The target is the probable endoribonuclease HigB1 from Mycobacterium tuberculosis.

Target sequence (residues written without a prefix): MPPPDPAAMGTWKFFRASVDGRPVFKKEFDKLPDQARAALIVLMQRYLVGDLAAGSIKPIRGDILELRWHEANNHFRVLFFRWGQHPVALTAFYKNQQKTPKTKIETALDRQKIWKRAFGDTPPI

Starting antibody Fv (heavy chain H:, light chain L:, each numbered sequentially): VH: QVQLVQSGAEVKKPGASVKVSCKASGYTFTFYTMHWVRQAPGQGLEWIGYIFDPIEDKYYNQKFKNRVTMTRDTSTSTAYMELSRLRSEDTAVYYCAREIQGASMWRDGIAIWGQGTTLTVSS VL: DIQMTQSPSSLSASVGDRVTITCKASQSLIWFFNNELNWYQQKPGKAPKLLIYAASTLQSGVPSRFSGSGSGTDFTLTISPVQAEDFATYYCQQSDEDPLTFGAGTKLELK

Folding the sequences together gives this model.
């Protein structure tokens, strides 16, 4: 991955859509165990500076990407897409199976569509 | 320039309703969350809620639950806050205010404030 | 709800002094290594003005004599050196979860 330009470096954005007082991605992410949250935060920061090991990111469908971490048989995922220089986190979850469940992929696709409708296909300049 | 211009002062009787408007200019209106905050005379700041309705993301402080409604009109870039069943303790200055960064779940602070709308509720 | 406790409620200072105002949250405000804590200045008859966001990041146009520090539950606003125009009330505010909540305020009076 190319090194980020300091003046143009992206920041993580997080999907929001909730009437219960917490953005839905934050709720999903906060349900993960402490160790998984800490590990995923490190990986998300490394993504921004192009310092991720091969296999930490997997294309899923369309331009949806999966950030991956596991401990033992417990697998933890963040689905996201690139919005210009900004990665947008759409959903976070635990799984105990190898394949990403179709319901999580559909959730990410639906949230991506909502994001693009609200903010456009690319960030404003 | 980014501006928030609010409707003028209101005097209401207990039991009435008030609708305060907040006209935005100088930025992409639907990109940012709008907050509403009030301040009773001689008192501190009290958050009422927010609206970001392109994705129907909004929240009202439970203190105002069932009495407050926030709406917006994108064609006029205007946000509204309506407070019903007014009481004397609703006497305050009401502010609309915009978040620093759009398209963010994180509220990094509230940087752009309207001038305030004074509401007096008295018999 | 997250309670924000601000101290002192008022203090007096001379021009040139260093002052500190503290703010304590009832739970940690850390998310993604960021502290969701903001500081505002308010002068009589005016809307609040944002000084500091994310605990320590200075808002554009705010003089460097203002600084924020702290993490987790304990936060400090420092003004050094105090100027005559800094006579105002200061509020901390958390943005970690709804409802957003403010401290009760600290009135800085110029001696």
């Amino acid at each position: 991955m190319p090194p980020p330009d300091p003046a143009a470096m992206g920041t993580w954005k997080f999907f929001r859509a909730s009437v219960d007082g917490r953005p839905v991605f934050k709720k999903e992410f906060d349900k993960l165990p402490d160790q998984a949250r800490a590990a995923l935060i490190v990986l998300m920061q490394r993504y921004l500076v192009g310092d991720l090991a091969a296999g930490s990111i997997k294309p899923i469908r369309g331009d949806i990407l999966e950030l991956r971490w596991h401990e033992a048989n417990n697998h933890f995922r963040v689905l996201f897409f690139r919005w210009g220089q900004h990665p947008v986190a759409l959903t976070a979850f635990y799984k105990n199976q190898q394949k990403t469940p179709k319901t999580k992929i559909e959730t990410a696709l639906d949230r991506q569509k909502i994001w693009k409708r609200a903010f456009g296909d690319t960030p404003p300049i | 320039q980014v501006q928030l211009v609010q409707s003028g002062a209101e005097v209401k009787k207990p039991g009435a309703s008030v609708k305060v408007s907040c006209k935005a200019s100088g930025y992409t209106f639907t990109f940012y969350t709008m907050h509403w905050v009030r301040q009773a005379p001689g008192q501190g700041l009290e958050w009422i809620g927010y609206i970001f309705d392109p994705i129907e993301d909004k929240y009202y402080n439970q203190k105002f639950k069932n009495r407050v409604t926030m709406t917006r009109d994108t064609s006029t870039s205007t946000a509204y806050m309506e407070l019903s069943r007014l009481r004397s303790e609703d006497t305050a200055v009401y502010y609309c205010a915009r978040e620093i960064q759009g398209a963010s779940m994180w509220r990094d602070g509230i940087a752009i404030w309207g001038q305030g709308t004074t509401l007096t509720v008295s018999s | 709800d997250i309670q924000m406790t601000q101290s002192p409620s008022s203090l007096s200072a001379s021009v040139g002094d260093r002052v500190t105002i503290t703010c304590k949250a009832s739970q940690s405000l850390i998310w993604f290594f960021n502290n969701e804590l903001n500081w505002y200045q308010q002068k009589p008859g005016k809307a609040p003005k944002l000084l500091i966001y994310a605990a320590s990041t200075l808002q554009s146009g705010v003089p460097s004599r203002f600084s924020g520090s702290g993490s987790g539950t304990d936060f400090t606003l420092t003004i050094s050196p105090v100027q005559a125009e800094d006579f105002a009330t200061y509020y901390c505010q958390q943005s970690d979860e709804d409802p957003l909540t403010f401290g009760a305020g600290t009135k800085l009076e110029l001696k």

Every structure and effect described here comes from a computed prediction of the interface, and none has been measured.

The first variant has aspartate in place of H:Glu56 and isoleucine in place of L:Phe33. The CDR-H2 glutamate makes no lasting target contact, while the CDR-L1 phenylalanine rests on Ile41 and Gln45. Predicted affinity is much higher, and this becomes the parent sequence. L:Ile33 touches only Gln45, while neighboring L:Phe32 trades Phe29 for Trp12 and Gln45. The smaller side chain may let that neighbor settle better, though H:Asp56, also out of contact, could contribute indirectly.

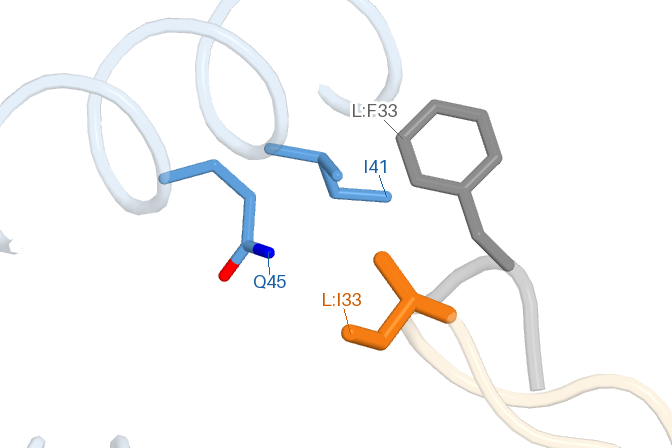
Isoleucine (new, orange) in place of L:Phe33 (old, gray), with target residues Ile41 and Gln45 in blue. Throughout, dashed lines are the polar contacts of just the one model drawn; the text goes by what most predictions agree on, which may be fewer bonds.

Next, phenylalanine goes in place of both H:Ile55, which touches Ile114, and H:Ala103, which meets Trp83 and Phe119 from CDR-H3. The modelled interaction gets slightly stronger, and both swaps are kept. H:Phe55 covers Ala17, Ile114, Ala118 and Phe119, while H:Phe103 adds Trp115 and Pro124 to the alanine's contacts. Fuller coverage of this nonpolar surface probably helps, but either ring could be responsible.

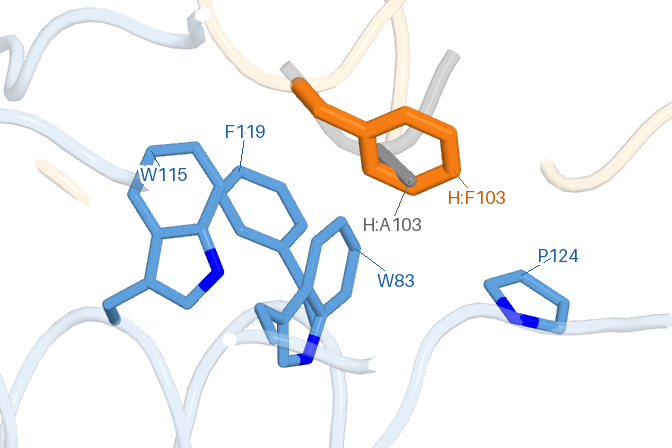
Phenylalanine in place of H:Ala103, with Trp83, Trp115, Phe119 and Pro124.

In CDR-H1, H:Phe31 lies against Phe119 and Pro124. Aspartate in its place is predicted to diminish binding and is dropped. The carboxylate hardly reaches either residue, and H:Thr33 loses its hydrogen bond to Arg16. A short, charged group likely makes a poor partner for these hydrophobic rings.

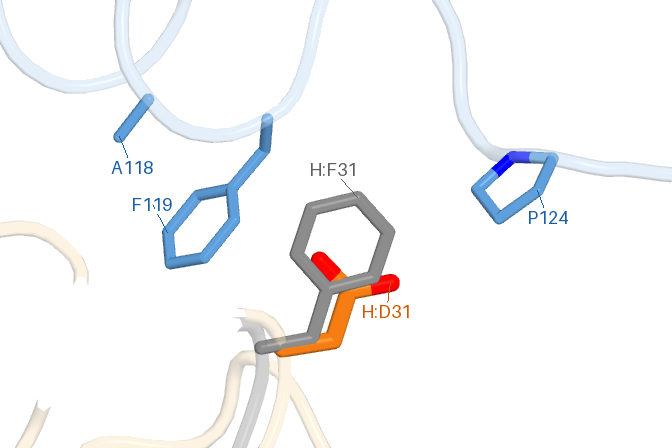
Aspartate in place of H:Phe31, near Ala118, Phe119 and Pro124.

Arginine in place of the same H:Phe31 comes with tyrosine in place of H:Met105, a CDR-H3 residue touching Lys13. Predicted affinity hardly moves, so the parent sequence stays. H:Arg31 lies along Phe119 and hydrogen bonds to its backbone, and H:Tyr105 meets Phe14. Arginine's long aliphatic stem may preserve packing that aspartate cannot.

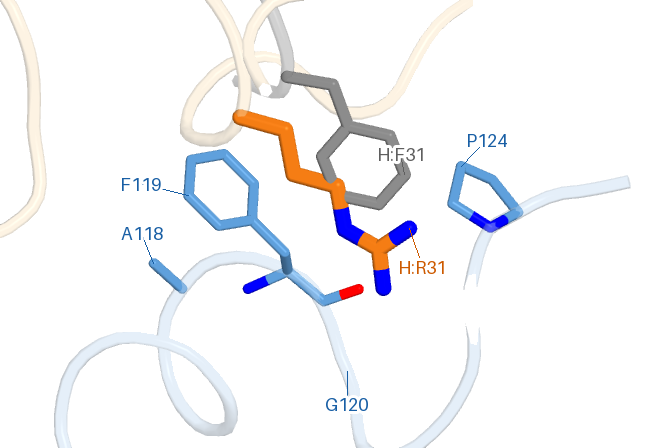
Arginine in place of H:Phe31, with Ala118, Phe119, Gly120 and Pro124.

Another variant puts leucine in place of H:Phe52, which contacts Arg16 and Phe119, and phenylalanine in place of H:Trp106, which contacts Pro23 and Lys26. The pair is predicted to be tolerated, without gain, and is not kept. H:Leu52 retains only Arg16, H:Phe106 moves to Phe14, and the salt bridge from H:Asp57 to Arg16 goes. New packing, such as H:Phe55 on Trp115, may offset the losses.

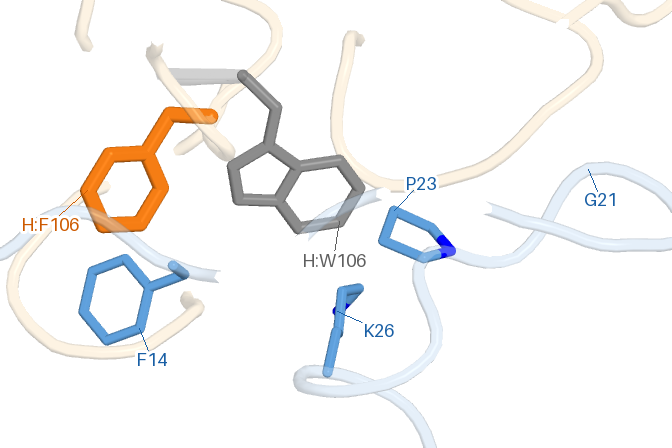
Phenylalanine in place of H:Trp106, with Phe14, Gly21, Pro23 and Lys26.

Leucine in place of H:Phe52 returns, now with phenylalanine in place of H:Ser104, which sits against Arg16 and Trp115. This variant is expected to be a weaker binder and is set aside. H:Phe104 reaches Phe15, Arg16, Ala17, Trp115 and Phe119, but H:Phe103 loses Trp115 and Phe119. The adjacent rings may compete for one surface. Since the leucine is tolerated in its other pairing, H:Phe104 is the likelier cause.

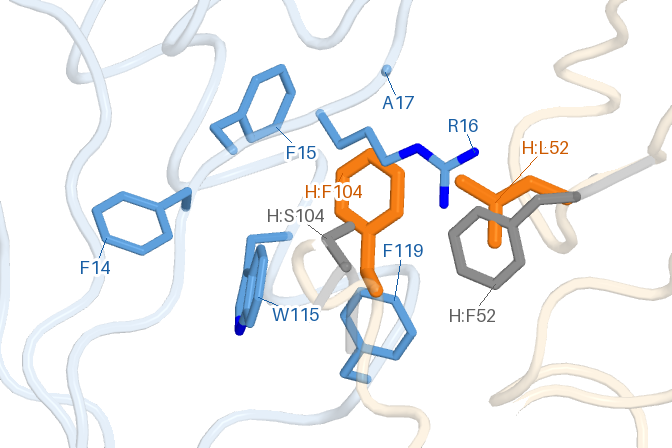
Phenylalanine in place of H:Ser104 and leucine in place of H:Phe52, around Arg16, Trp115 and Phe119.

Alanine in place of H:Phe103 and glycine in place of H:Ser104 trim side chains that together touch Arg16, Trp83, Trp115, Phe119 and Pro124. Predicted affinity is slightly lower, and neither swap is retained. H:Ala103 holds only Phe119, while the glycine backbone hydrogen bonds to Lys13. Reduced packing or a more flexible loop could explain the small cost.

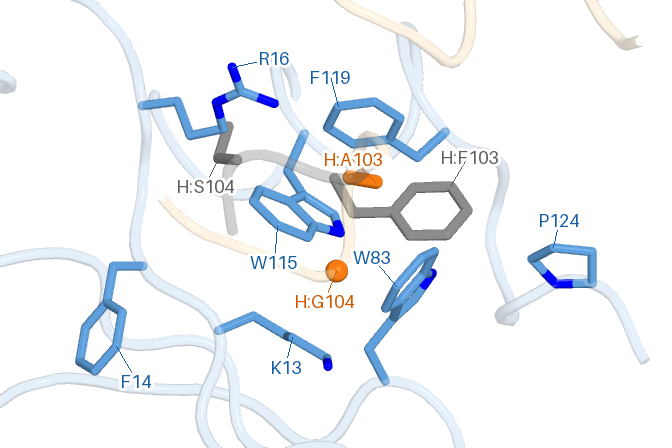
Alanine in place of H:Phe103 and glycine in place of H:Ser104, near Lys13, Trp83, Trp115 and Phe119.

Histidine in place of H:Tyr50, a hydrogen bond partner of Ser18, is paired with aspartate in place of H:Phe103 on the aromatic patch around Trp115. The modelled interaction is about as strong as before, and the parent sequence stands. H:His50 has no stable contact, and H:Asp103 only grazes Thr11. New packing of H:Met105 on Trp12 and Phe14 may compensate, and the ring of H:Phe103 appears dispensable here.

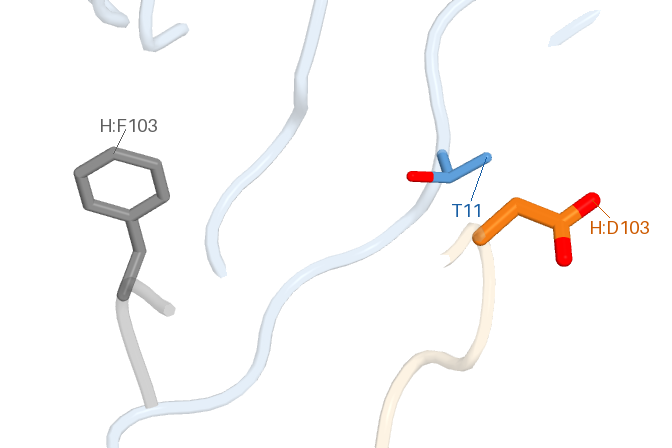
Aspartate in place of H:Phe103 near Thr11, with the old binder overlaid on the new pose.

In CDR-L3, tryptophan goes in place of L:Asp96, which only brushes Lys26 in the parent sequence. The swap is predicted to boost binding slightly and is carried forward. L:Trp96 hydrogen bonds to Lys26 through its own backbone. That bond needs no indole, so the benefit may come from a shift in the loop or from removing the charge.

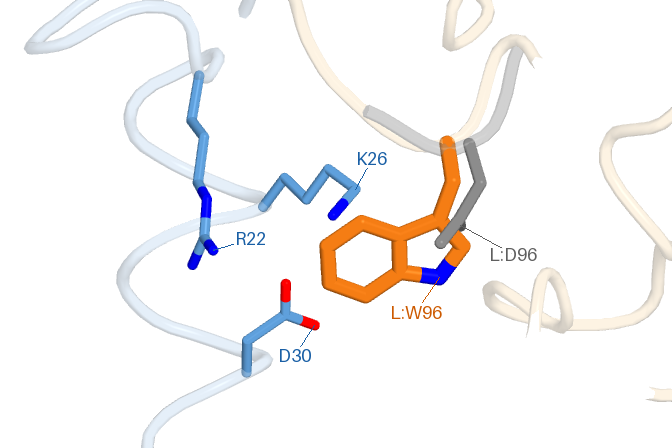
Tryptophan in place of L:Asp96, with Arg22, Lys26 and Asp30.

L:Phe32 nestles among Trp12, Phe14, Ile41, Met44 and Gln45. With tryptophan in its place, the modelled interaction gets slightly weaker, so phenylalanine stays. The indole gains Phe29 and loses Gln45, while H:Phe52 and H:Phe55 come off Arg16. Fitting a larger ring into this pocket may nudge the heavy chain out of position.

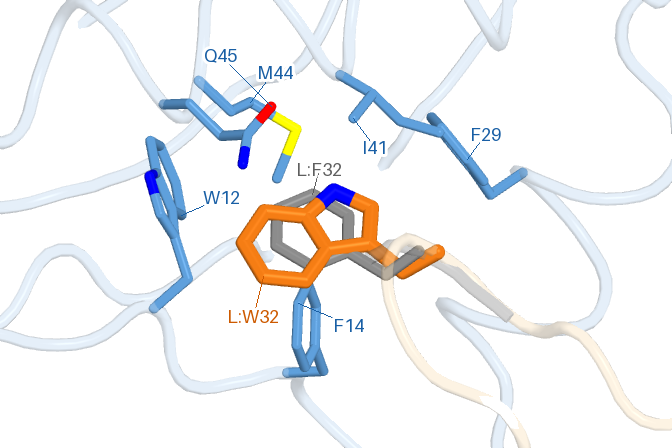
Tryptophan in place of L:Phe32, among Trp12, Phe14, Phe29, Ile41, Met44 and Gln45.

Tryptophan in place of H:Thr33 and arginine in place of H:Asp57 alter residues that hydrogen bond to Arg16 and Ser18, respectively. Predicted affinity is essentially unchanged, and neither is adopted. H:Trp33 leans on Arg16, and H:Arg57 bonds to the Ser18 backbone. Each position keeps its partner, which may be why even a charge reversal passes.

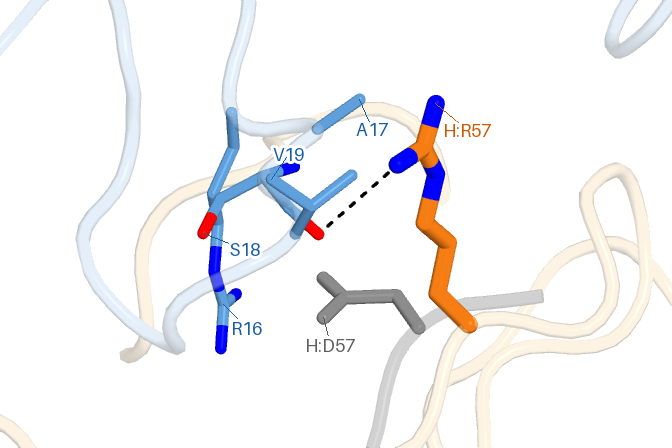
Arginine in place of H:Asp57, beside Arg16, Ala17, Ser18 and Val19.

The next variant has tyrosine in place of H:Phe31 and isoleucine in place of H:Phe103, whose rings both touch Phe119 and Pro124. It is expected to bind about equally well, leaving the parent sequence as it is. H:Tyr31 keeps Pro124, and H:Ile103 keeps Trp83, Phe119 and Pro124 but loses Trp115. A branched aliphatic side chain seems adequate for this patch.

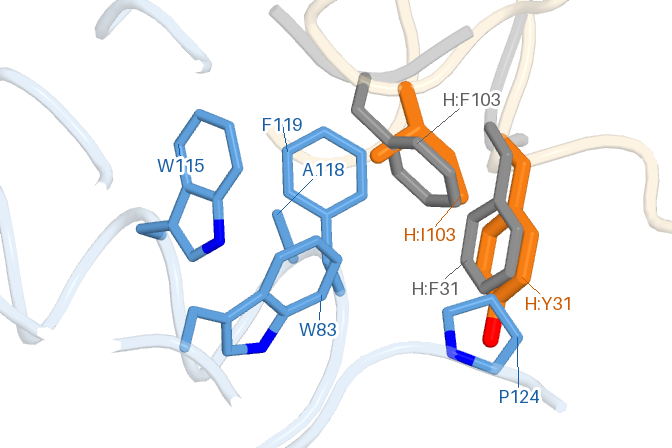
Isoleucine in place of H:Phe103 and tyrosine in place of H:Phe31, with Trp83, Trp115, Phe119 and Pro124.

Serine goes in place of both H:Asp57, the partner of Ser18, and H:Met105, which now just skims Arg16. The swaps are predicted to be neutral and are not kept. H:Ser57 bonds to the Ser18 backbone, while H:Ser105 bonds to Lys13 and, through its backbone, to Arg16. Small polar groups apparently suffice along this target loop.

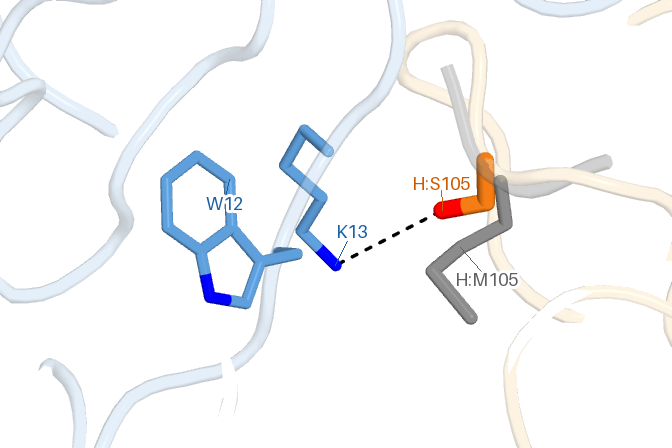
Serine in place of H:Met105, with Trp12 and Lys13.

Asparagine in place of L:Trp96 changes the residue whose backbone bonds to Lys26. Predicted binding stays about level, and tryptophan remains. L:Asn96 makes only glancing contact with Lys26, suggesting that neither the indole nor that bond matters much. Both residues lack the original aspartate's charge, which could be the useful feature, although the differences are small.

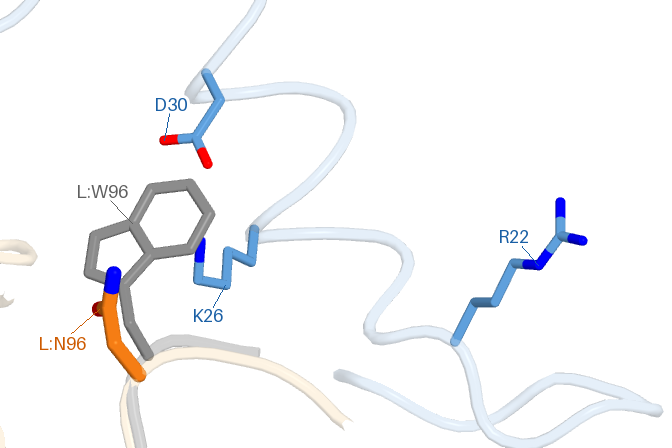
Asparagine in place of L:Trp96, with Arg22, Lys26 and Asp30.

Glutamate in place of H:Thr33, which bonds to Arg16, is combined with tryptophan in place of H:Phe103 on the aromatic patch. There is no real change in predicted affinity, so the parent sequence holds. H:Glu33 forms a salt bridge with Arg16, and H:Trp103 keeps the patch while adding Lys13. However, H:Phe52 and H:Phe55 lose Arg16, so gains and losses may cancel.

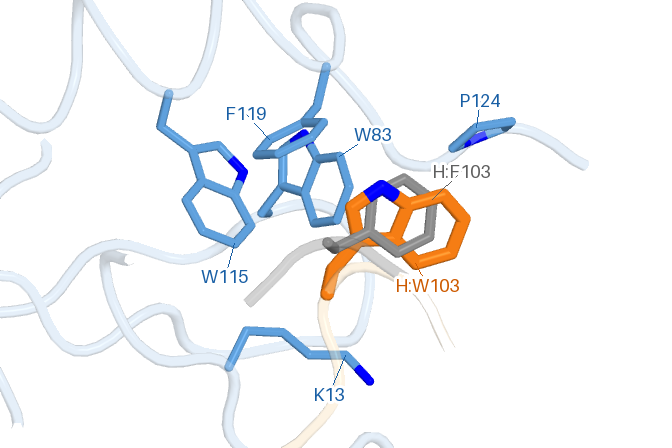
Tryptophan in place of H:Phe103, with Lys13, Trp83, Trp115, Phe119 and Pro124.

In CDR-H3, proline goes in place of H:Met105, in faint contact with Arg16, and aspartate in place of H:Arg107, whose positive charge sits near that same arginine. The modelled interaction is much the same, and both are left behind. H:Pro105 scarcely reaches Arg16, and H:Asp107 merely brushes Lys26. No salt bridge to Arg16 forms from the aspartate, and the original repulsion may be mild.

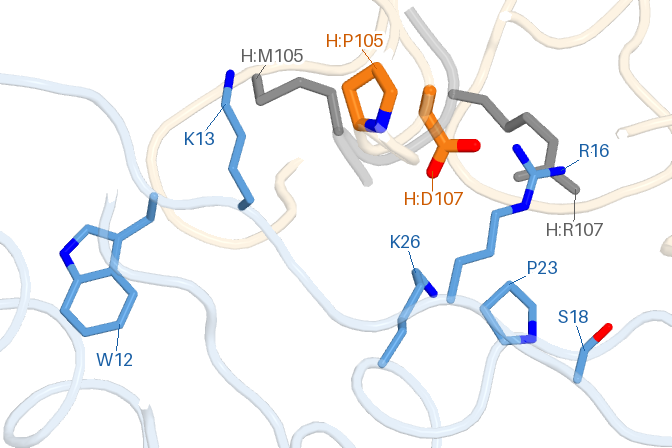
Proline in place of H:Met105 and aspartate in place of H:Arg107, near Arg16, Pro23 and Lys26.

Histidine in place of H:Phe52 puts a more polar ring at a CDR-H2 site touching Arg16 and Phe119. This is predicted to be tolerated, with no advantage, and is not adopted. H:His52 keeps Phe119 but lets go of Arg16. Leucine does the reverse, so neither contact seems indispensable.

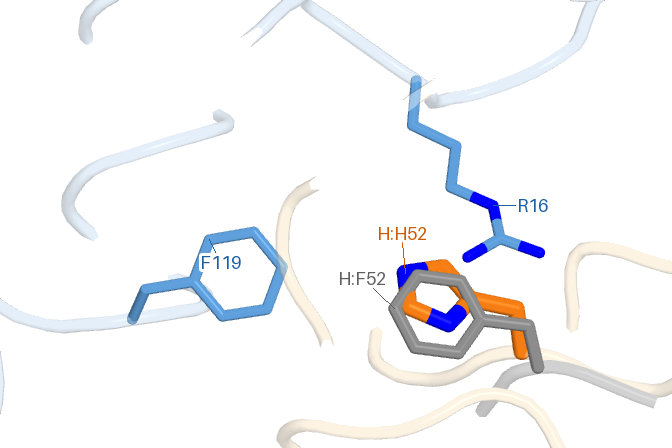
Histidine in place of H:Phe52, with Arg16 and Phe119.

Isoleucine in place of H:Ser104 comes with tyrosine in place of L:Trp31. The serine lightly touches Arg16, while the tryptophan rests on Phe14 and Lys26 and hydrogen bonds to Asp30. The pair is predicted to be severely damaging and is discarded. No reliable bound arrangement emerges, so contacts cannot explain the result. Crowding in CDR-H3 and loss of the indole's interactions are both plausible.

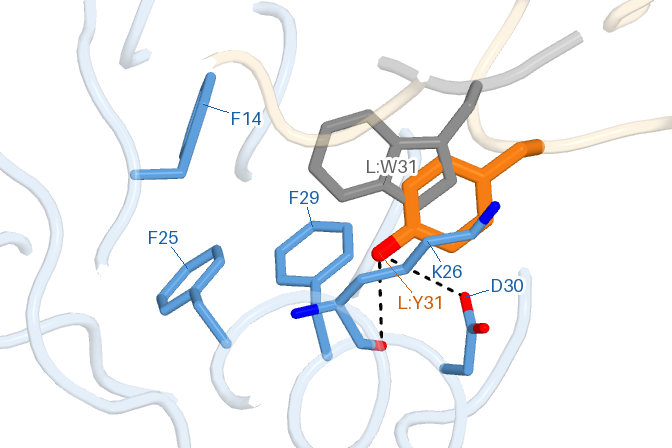
Tyrosine in place of L:Trp31, with Phe14, Phe25, Lys26, Phe29 and Asp30.

Tryptophan in place of H:Phe31 enlarges the ring that meets Phe119 and Pro124. Predicted affinity is about the same, and the parent sequence is retained. H:Trp31 touches only Pro124, as tyrosine does, which suggests that this site accepts various large side chains.

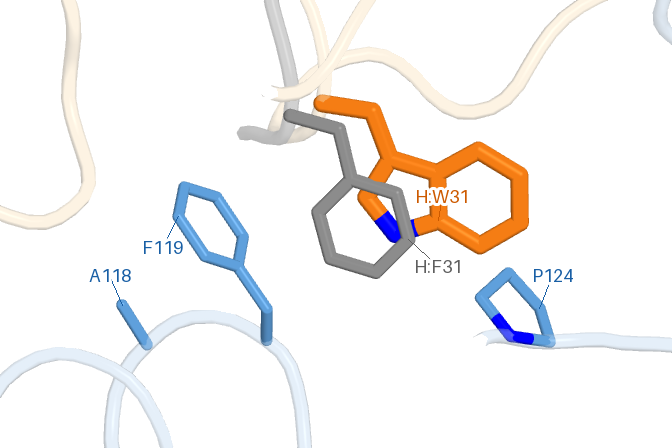
Tryptophan in place of H:Phe31, near Ala118, Phe119 and Pro124.

The best design carries H:Phe55, H:Asp56, H:Phe103, L:Ile33 and L:Trp96. Its interface is confidently modelled, and it is expected to be a much stronger binder than the starting antibody.

Final sequence: VH: QVQLVQSGAEVKKPGASVKVSCKASGYTFTFYTMHWVRQAPGQGLEWIGYIFDPFDDKYYNQKFKNRVTMTRDTSTSTAYMELSRLRSEDTAVYYCAREIQGFSMWRDGIAIWGQGTTLTVSS VL: DIQMTQSPSSLSASVGDRVTITCKASQSLIWFINNELNWYQQKPGKAPKLLIYAASTLQSGVPSRFSGSGSGTDFTLTISPVQAEDFATYYCQQSWEDPLTFGAGTKLELK

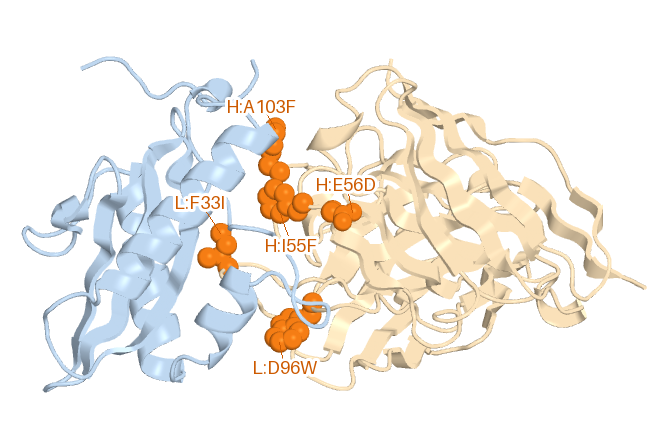
The final complex, with the target pale blue, the binder pale orange and side chains that differ from the start as orange spheres.

The predictions favor a binder that covers two largely hydrophobic areas of HigB1. On one, L:Phe32 fits among Trp12, Phe14, Ile41 and Met44, and L:Trp31 combines packing on Phe14 and Lys26 with a hydrogen bond to Asp30. The largest predicted gain comes with the smaller L:Ile33 beside them, introduced together with H:Asp56. On the other area, around Trp83, Ile114, Trp115, Phe119 and Pro124, the predictions favor a large side chain at H:31 and, modestly, the pair H:Phe55 and H:Phe103, though H:103 accepts quite different residues.

The contacts along Arg16 and Ser18 are adaptable, and an added salt bridge there comes with no net predicted benefit. An uncharged residue seems mildly preferable at L:96. The predictions argue against aspartate at H:31 and, less strongly, tryptophan at L:32. They also favor keeping serine at H:104 and tryptophan at L:31, although that evidence comes only from paired swaps.